# Reviewing a minibinder for a bacterial PIN domain-containing protein

The starting design is a 70-residue minibinder that lays two helices against a mostly helical patch of a bacterial PIN domain-containing protein.

Target: MKKLEIYLDTSVIGGLFDDEFKEQSIRLVEGIKGGKINGVVSEITIGELENAPDFVKLEFETYGKKLKVVQVTLEIKELAENYIKEKIITEKFFGDALHIACATVYQVDLLVSWNFKHIVNFNKISRFNAVNLKNGYKSLQIFSPMEVLFDEE

Starting binder: NRELELALARYRQAVADFNRLAAEFDRRRAAGDLSGAEIRRYKERVDEMTEEIVRTEEEYERELELALAQ

The predicted pose of the binder on its target:
């Protein structure tokens, strides 16, 4: 069976500590720890975690070794800038654009996030993918943790 | 509210049409069976469908605002 390769943004990591998001965030992390899914994060995620509370960083140590950490290349930055140029999200949220561009360029199976405002946003997903397609990338599947199916692997 | 329901349906249809185009484009590009002219035409269709998504989204938002004001 093929394991899903899932890019997680920082909101999933923080979601372990939010009562609303905790159950499904734990489910993903347990799937990563148990080898049922392949978790991917980027240098953006690592940088964002440096400013997180110590308890978030300590919990991340329990599963972080099982994650693939990808680099933010010039290609990724240029794609993220195109999302800004197309006014899909503003420059203030460039970090969110970088998460989407990372997942796109590295061709993960899914980007998974709790960021409903800028990432898991019905109004924006098609626009991100219009940019992806026009620039020669495969369209990206974007879900919340609630929508991820992997238990049967 | 009938007007709101119709606006939502049109918006959802515009998104569904785009997703179908995206899947078709992904599949054909992966198979290597597109000419340069065909790629340009797909990109034009992406632009056209994105404009339609924006237009129907704006109409849906306008109808939603009207419905909530009642």
């Amino acid at each position: 069976m093929k394991k899903l390769e899932i890019y997680l943004d920082t909101s999933v990591i923080g979601g372990l500590f939010d009562d609303e998001f905790k159950e499904q965030s734990i489910r993903l992390v347990e799937g990563i720890k148990g080898g049922k899914i392949n978790g991917v994060v980027s240098e953006i995620t690592i940088g964002e975690l440096e400013n997180a509370p110590d308890f978030v960083k300590l919990e991340f140590e329990t599963y972080g070794k099982k994650l693939k950490v990808v680099q933010v290349t010039l290609e990724i930055k240029e794609l993220a800038e195109n999302y800004i140029k197309e006014k899909i999200i503003t420059e203030k949220f460039f970090g969110d654009a970088l998460h989407i561009a990372c997942a796109t360029v590295y061709q993960v199976d899914l980007l998974v996030s709790w960021n409903f405002k800028h990432i898991v946003n019905f109004n924006k997903i098609s626009r991100f993918n219009a940019v992806n397609l026009k620039n020669g990338y495969k369209s990206l599947q974007i879900f919340s943790p609630m929508e991820v199916l992997f238990d049967e692997e | 509210n009938r007007e709101l329901e119709l606006a939502l349906a049109r918006y959802r249809q515009a998104v569904a049409d785009f997703n179908r185009l995206a899947a078709e484009f992904d599949r054909r590009r992966a198979a290597g069976d597109l000419s340069g002219a065909e790629i340009r035409r797909y990109k034009e269709r992406v632009d056209e469908m994105t404009e339609e998504i924006v237009r129907t989204e704006e109409e849906y938002e306008r109808e939603l605002e009207l419905a909530l004001a009642q």

Every residue numbered above 70 belongs to the target, and the rest to the binder. On helix 1, Tyr11 and Val15 meet target Phe122, Phe18 covers Ser126, Asn129 and Ala130, and Phe25 rests on Leu133. Asp26 and Arg29 reach the loop beyond. On helix 2, Lys43, Val46 and Asp47 gather around target Lys134, while Glu57 hydrogen-bonds to Asn123.

All structures and binding effects here are computed and still await experimental testing. Each round modifies the incumbent, the best design so far, and is judged against it.

## 1. Glu57Asp

Glu57Asp is predicted to diminish binding. Aspartate keeps the hydrogen bond to target Asn123 but no longer packs against it, suggesting that glutamate's extra carbon supplies useful contact. Glu57 stays.

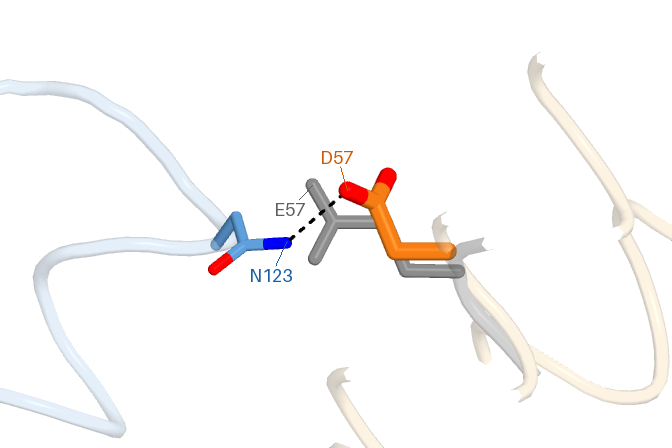
Glu57Asp beside target Asn123, with the old side chain gray, the new one orange and target residues blue. Here and below, any dashes link polar atoms that lie close in one sampled model; a bond that most other predictions lack is treated as absent in the text.

## 2. Glu57Leu

Glu57Leu is expected to hurt badly, and the binder finds no reliable placement. Leucine cannot make the side-chain hydrogen bond to Asn123, so this spot probably prefers a polar group. The swap is dropped.

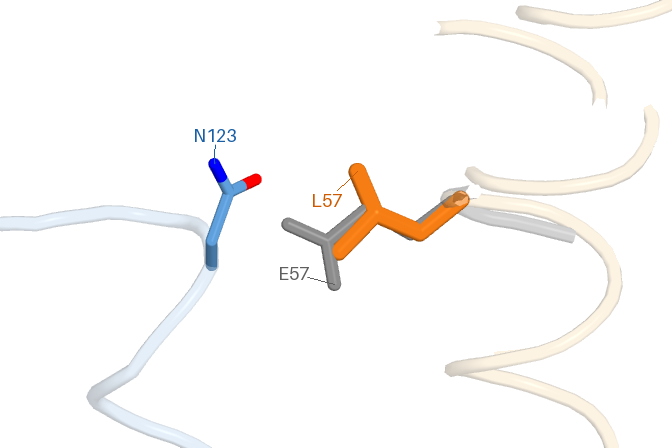
Glu57Leu laid onto the earlier pose, near target Asn123.

## 3. Lys43Tyr

Lys43Tyr leaves predicted binding about the same. Tyrosine still leans on target Lys134 but gives up the hydrogen bond to its backbone, which therefore seems dispensable. The incumbent keeps Lys43.

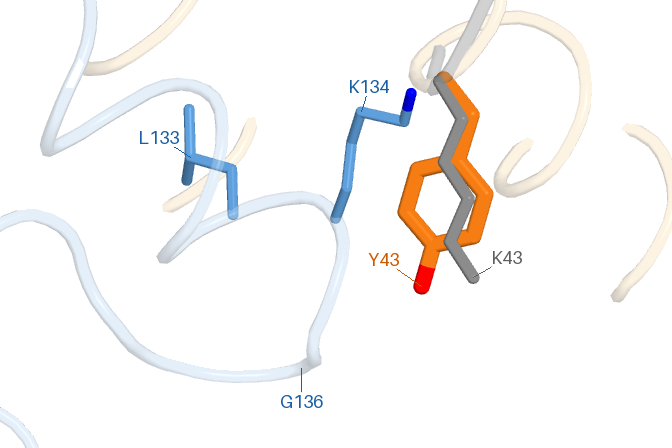
Lys43Tyr with target Leu133, Lys134 and Gly136.

## 4. Phe18Met, Ala22Met, Lys43Leu

Together, Phe18Met, Ala22Met and Lys43Leu are predicted to diminish binding sharply. No dependable pose emerges. Losing the flat ring over Ser126, Asn129 and Ala130 could be responsible, as could crowding where Ala22 only grazes Leu133. None is kept.

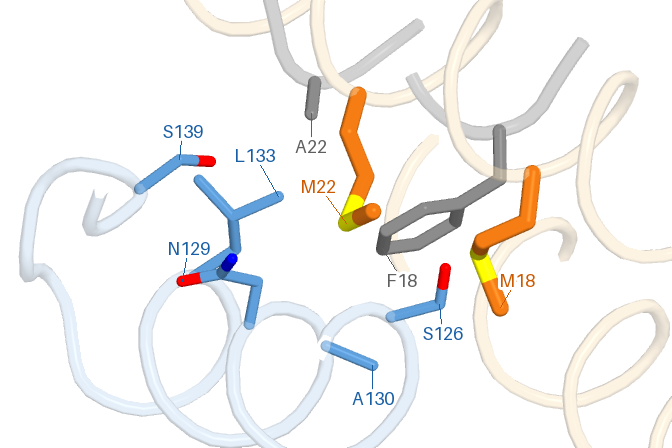
Phe18Met and Ala22Met with target Ser126, Asn129, Ala130, Leu133 and Ser139.

## 5. Asp26His, Val46Leu, Glu61Gln

Combining Asp26His, Val46Leu and Glu61Gln is expected to hurt severely, leaving the pose uncertain. Histidine may disrupt Asp26's hydrogen bonds to Ser139, or leucine may fit poorly against Ala130 and Lys134. Glu61 only brushes Asn123. The incumbent stands.

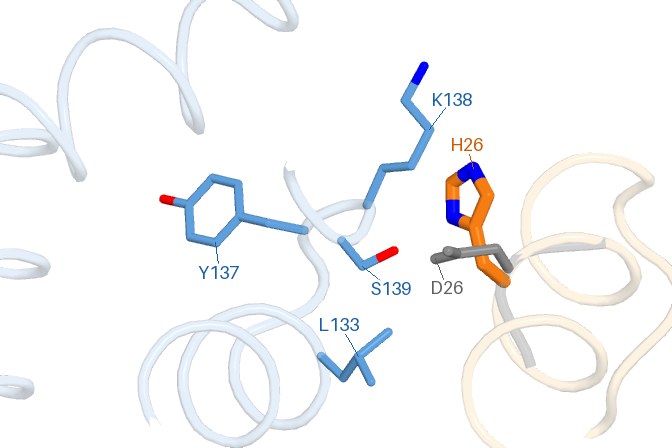
Asp26His laid onto the earlier pose, with target Leu133, Tyr137, Lys138 and Ser139.

## 6. Tyr11Phe, Ala22Val, Glu61Asp

With Tyr11Phe, Ala22Val and Glu61Asp, predicted binding falls steeply and the binder has no convincing placement. Tyr11 loses the hydroxyl that bonds to Asn123, while the other swaps alter marginal contacts with Leu133 and Asn123. This round cannot separate their effects, and the set is discarded.

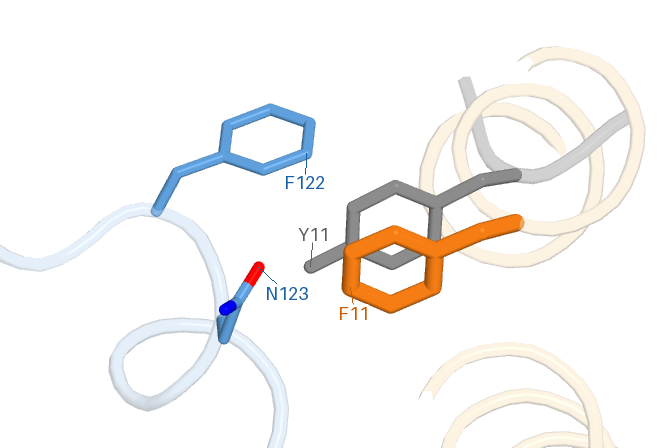
Tyr11Phe with target Phe122 and Asn123.

## 7. Tyr11Phe

Tyr11Phe alone is predicted to boost binding. The hydrogen bond to Asn123 disappears, but the ring now packs on both Phe122 and Asn123, and binder Arg12 also reaches Phe122. Closer packing plausibly outweighs the lost bond, and round 6's trouble likely involves its other swaps. This becomes the incumbent.

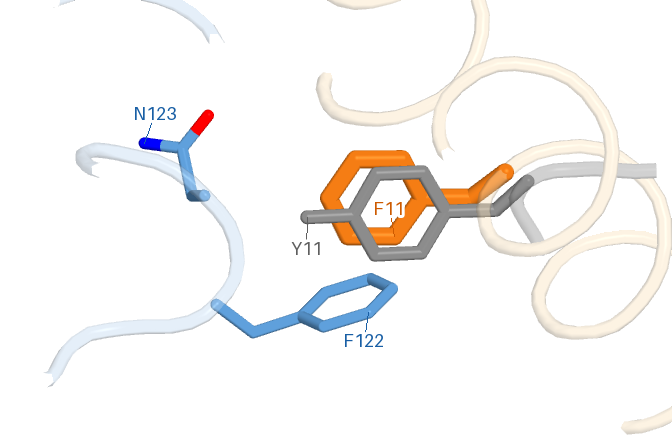
Tyr11Phe with target Phe122 and Asn123.

## 8. Phe11Leu, Arg12Lys, Asp26Glu

Phe11Leu, Arg12Lys and Asp26Glu are jointly expected to help. Leu11 only skims Phe122 and Asn123, while Lys12 maintains contact with Phe122. The longer Glu26 preserves the hydrogen bonds to Ser139 and packs on Leu133 and Ser139 in place of Lys138.

Elsewhere, Val15 meets Asn123, Asn19 hydrogen-bonds to Ser126, and Ile53 settles against Arg127. The gain may come from this broader fit, with no swap individually credited. All three carry forward.

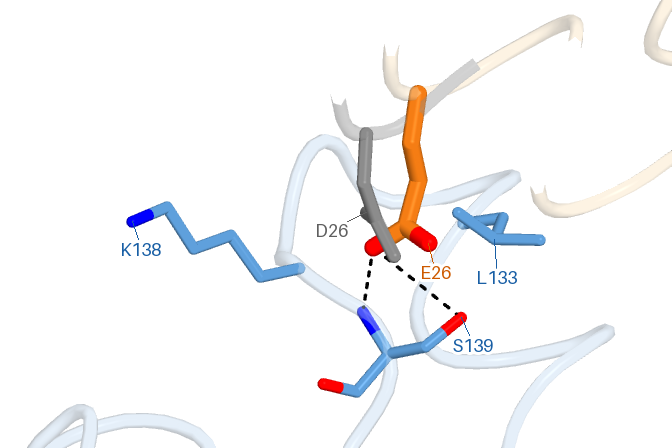
Asp26Glu with target Leu133, Lys138 and Ser139.

## 9. Leu11Ile, Lys12Glu, Asp47Glu

Leu11Ile, Lys12Glu and Asp47Glu are predicted to diminish binding greatly, with no trustworthy pose. The first two change shape and charge beside Phe122, and the third lengthens Lys134's salt-bridge partner. Any could be at fault, and none is adopted.

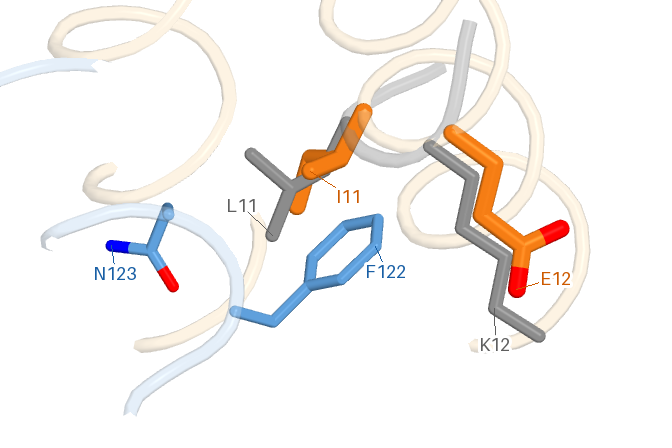
Leu11Ile and Lys12Glu laid onto the earlier pose, with target Phe122 and Asn123.

## 10. Phe18Met, Glu26Phe, Glu57Met

The set Phe18Met, Glu26Phe and Glu57Met is expected to hurt. The binder shifts: Met18 moves to Leu133, Phe26 lies against Leu133 and Gly136 through Lys138, and Met57 meets Phe122. The replaced glutamates' hydrogen bonds vanish, and Lys12 and Val15 leave Phe122. New packing and backbone hydrogen bonds apparently fail to compensate, so the incumbent remains.

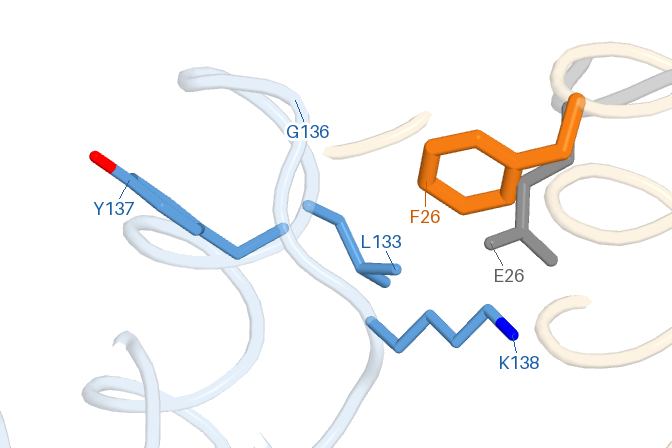
Glu26Phe with target Leu133, Gly136, Tyr137 and Lys138, the old binder laid onto the new pose.

## 11. Ile53Met

Ile53Met is predicted to boost binding. Isoleucine packs on Arg127, whereas the longer, flexible methionine spans Ser126 as well. That reach seems to outweigh the loss of Arg29's contacts with Leu133 and Gly136, and of Val54's with Arg127. Met53 joins the incumbent.

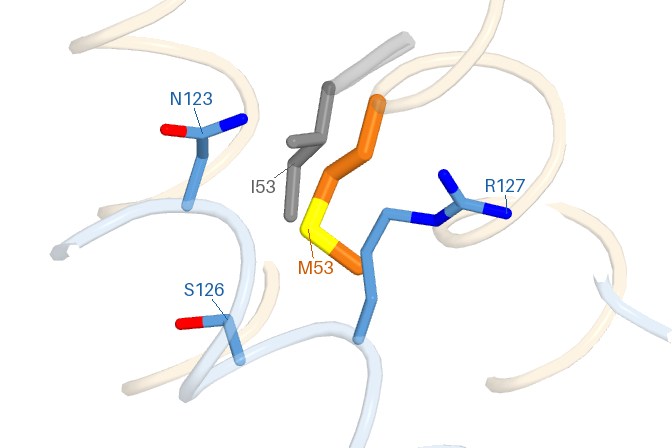
Ile53Met with target Asn123, Ser126 and Arg127.

## 12. Leu8Ile, Glu26Lys, Met53Gln

Leu8Ile, Glu26Lys and Met53Gln are expected to hurt considerably. Lys26 finds no lasting partner in place of Ser139, and Gln53 hardly reaches Ser126. Helix 1 slides from Phe122 toward Gln141 and Phe143, with Ile8 on Glu147. Weakening two anchors at once may permit the drift. The swaps are dropped.

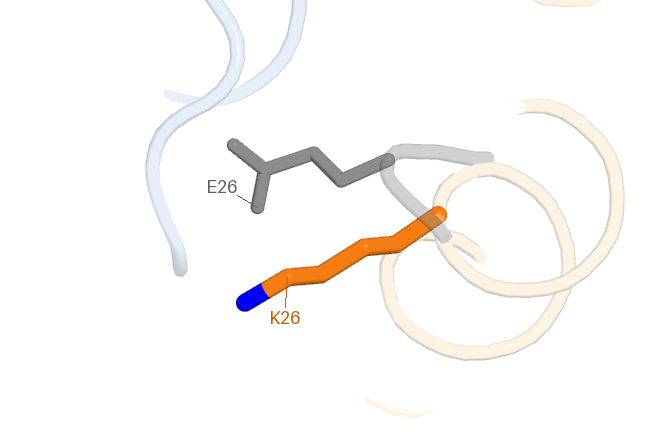
Glu26Lys, the old binder laid onto the new pose, with no target residue near enough to draw.

## 13. Thr50Leu

Thr50Leu is predicted to diminish binding. Threonine scarcely contacts Ala130, while leucine packs on Glu86, Arg127 and Ala130. Meanwhile, Lys43's hydrogen bond and Val46's packing at Lys134 are lost. The added bulk may unsettle helix 2, though the contacts leave the cause unclear. Thr50 stays.

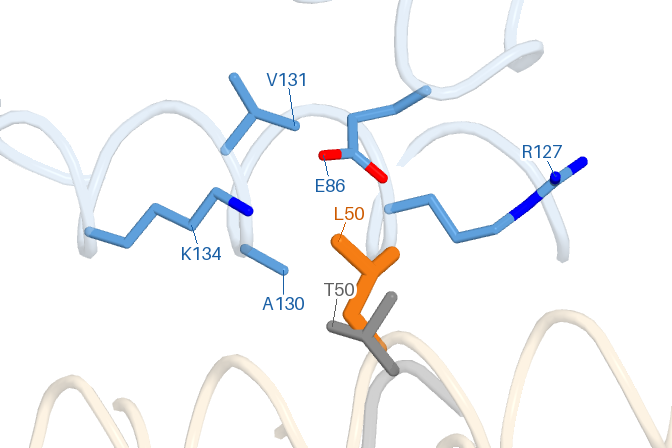
Thr50Leu with target Glu86, Arg127, Ala130, Val131 and Lys134.

## 14. Leu11Asp, Thr50Leu, Val54Gly

Leu11Asp, Thr50Leu and Val54Gly together are expected to help. Asp11 retains the packing on Phe122 and Asn123 and adds a hydrogen bond to Asn123, as Glu57 loses its own. Leu8 reaches Phe122, Arg29 regains Leu133's backbone, and Met53's backbone bonds to Asn123.

Leu50 gains and costs the same contacts as in round 13, so its neighbours or the wider pose appear to matter. Gly54, which like valine barely meets Arg127, may make room, or Asp11 may supply the benefit. All three enter the incumbent.

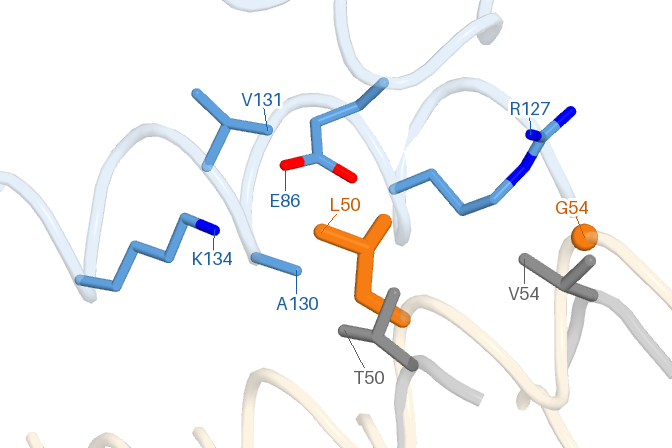
Thr50Leu and Val54Gly with target Glu86, Arg127, Ala130, Val131 and Lys134.

## 15. Arg29Leu, Asp47Ser, Glu57Asn

Predicted binding is essentially unchanged by Arg29Leu, Asp47Ser and Glu57Asn. Leu29 abandons the backbone hydrogen bonds to Leu133 and Tyr137, and Ser47 loses the Lys134 salt bridge. Asn57 still packs on Asn123 but forfeits the salt bridges Glu57 now makes with Lys124 and Arg127. The contacts do not explain this tolerance, although water-exposed polar pairs often contribute little. The incumbent is retained.

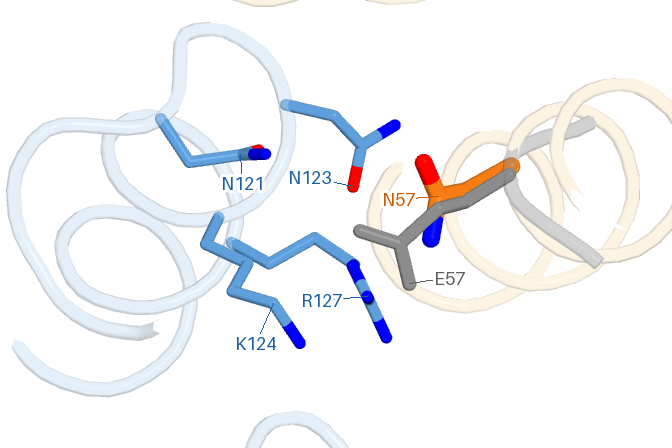
Glu57Asn with target Asn121, Asn123, Lys124 and Arg127.

## 16. Lys12Arg, Glu26Lys, Leu50Arg

Lys12Arg, Glu26Lys and Leu50Arg are predicted to diminish binding drastically, leaving no settled pose. Arginine at 12 has already contacted Phe122 in round 7, making the others likelier causes. Lys26 removes the carboxylate that bonds to Ser139, and Arg50 brings positive charge near Arg127. None carries forward.

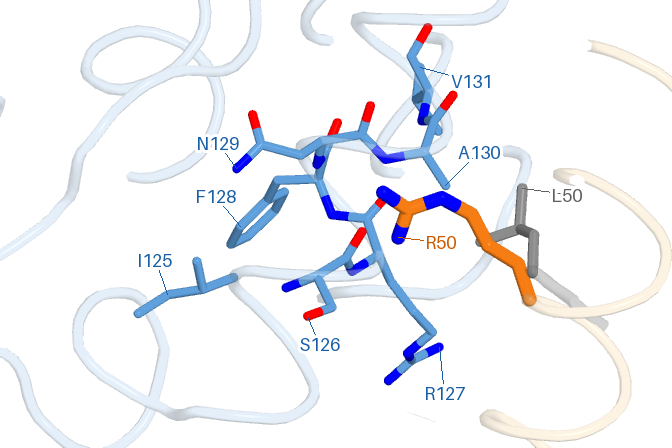
Leu50Arg laid onto the earlier pose, with target Ile125 through Val131.

## The resulting design

The overall best is the round 14 design, carrying Tyr11Asp, Arg12Lys, Asp26Glu, Thr50Leu, Ile53Met and Val54Gly. It is predicted to bind far better than the start, with a confidently modelled interface.

Final binder: NRELELALARDKQAVADFNRLAAEFERRRAAGDLSGAEIRRYKERVDEMLEEMGRTEEEYERELELALAQ

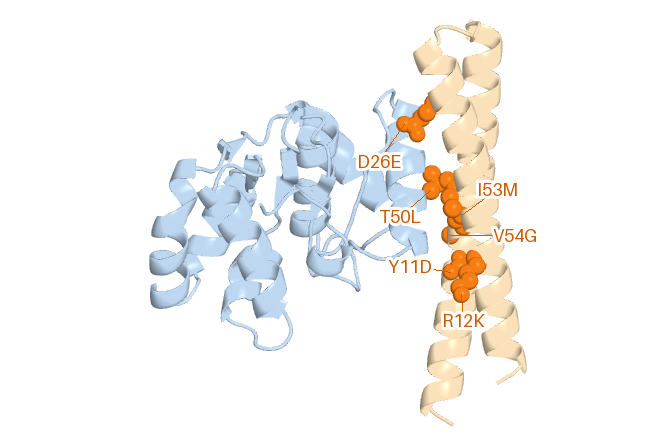
The whole final complex, with the target pale blue, the binder pale orange and side chains that differ from the start as orange spheres.

## What this target wants

On helix 1, the predictions favor covering target Phe122 with binder positions 8, 11, 12 and 15. Position 11 accepts aromatic, aliphatic or acidic side chains in suitable contexts. They also favor keeping Phe18 over Ser126, Asn129 and Ala130, Phe25 on Leu133, and an acidic residue at 26 bonded to Ser139. Evidence for 18 and 26 comes only from combined swaps, and Phe25 is never varied.

On helix 2, they favor methionine at 53 across Ser126 and Arg127, and a polar residue at 57 that packs on Asn123. Leu50 is favored only in the company of Asp11 and Gly54. The polar contacts from 29, 43 and 47 look more negotiable.

The predictions argue against hydrophobic residues at 57 and against Leu50 alone. More tentatively, they discourage enlarging Ala22, putting positive charge at 26 or 50, and any change that draws helix 1 away from Phe122.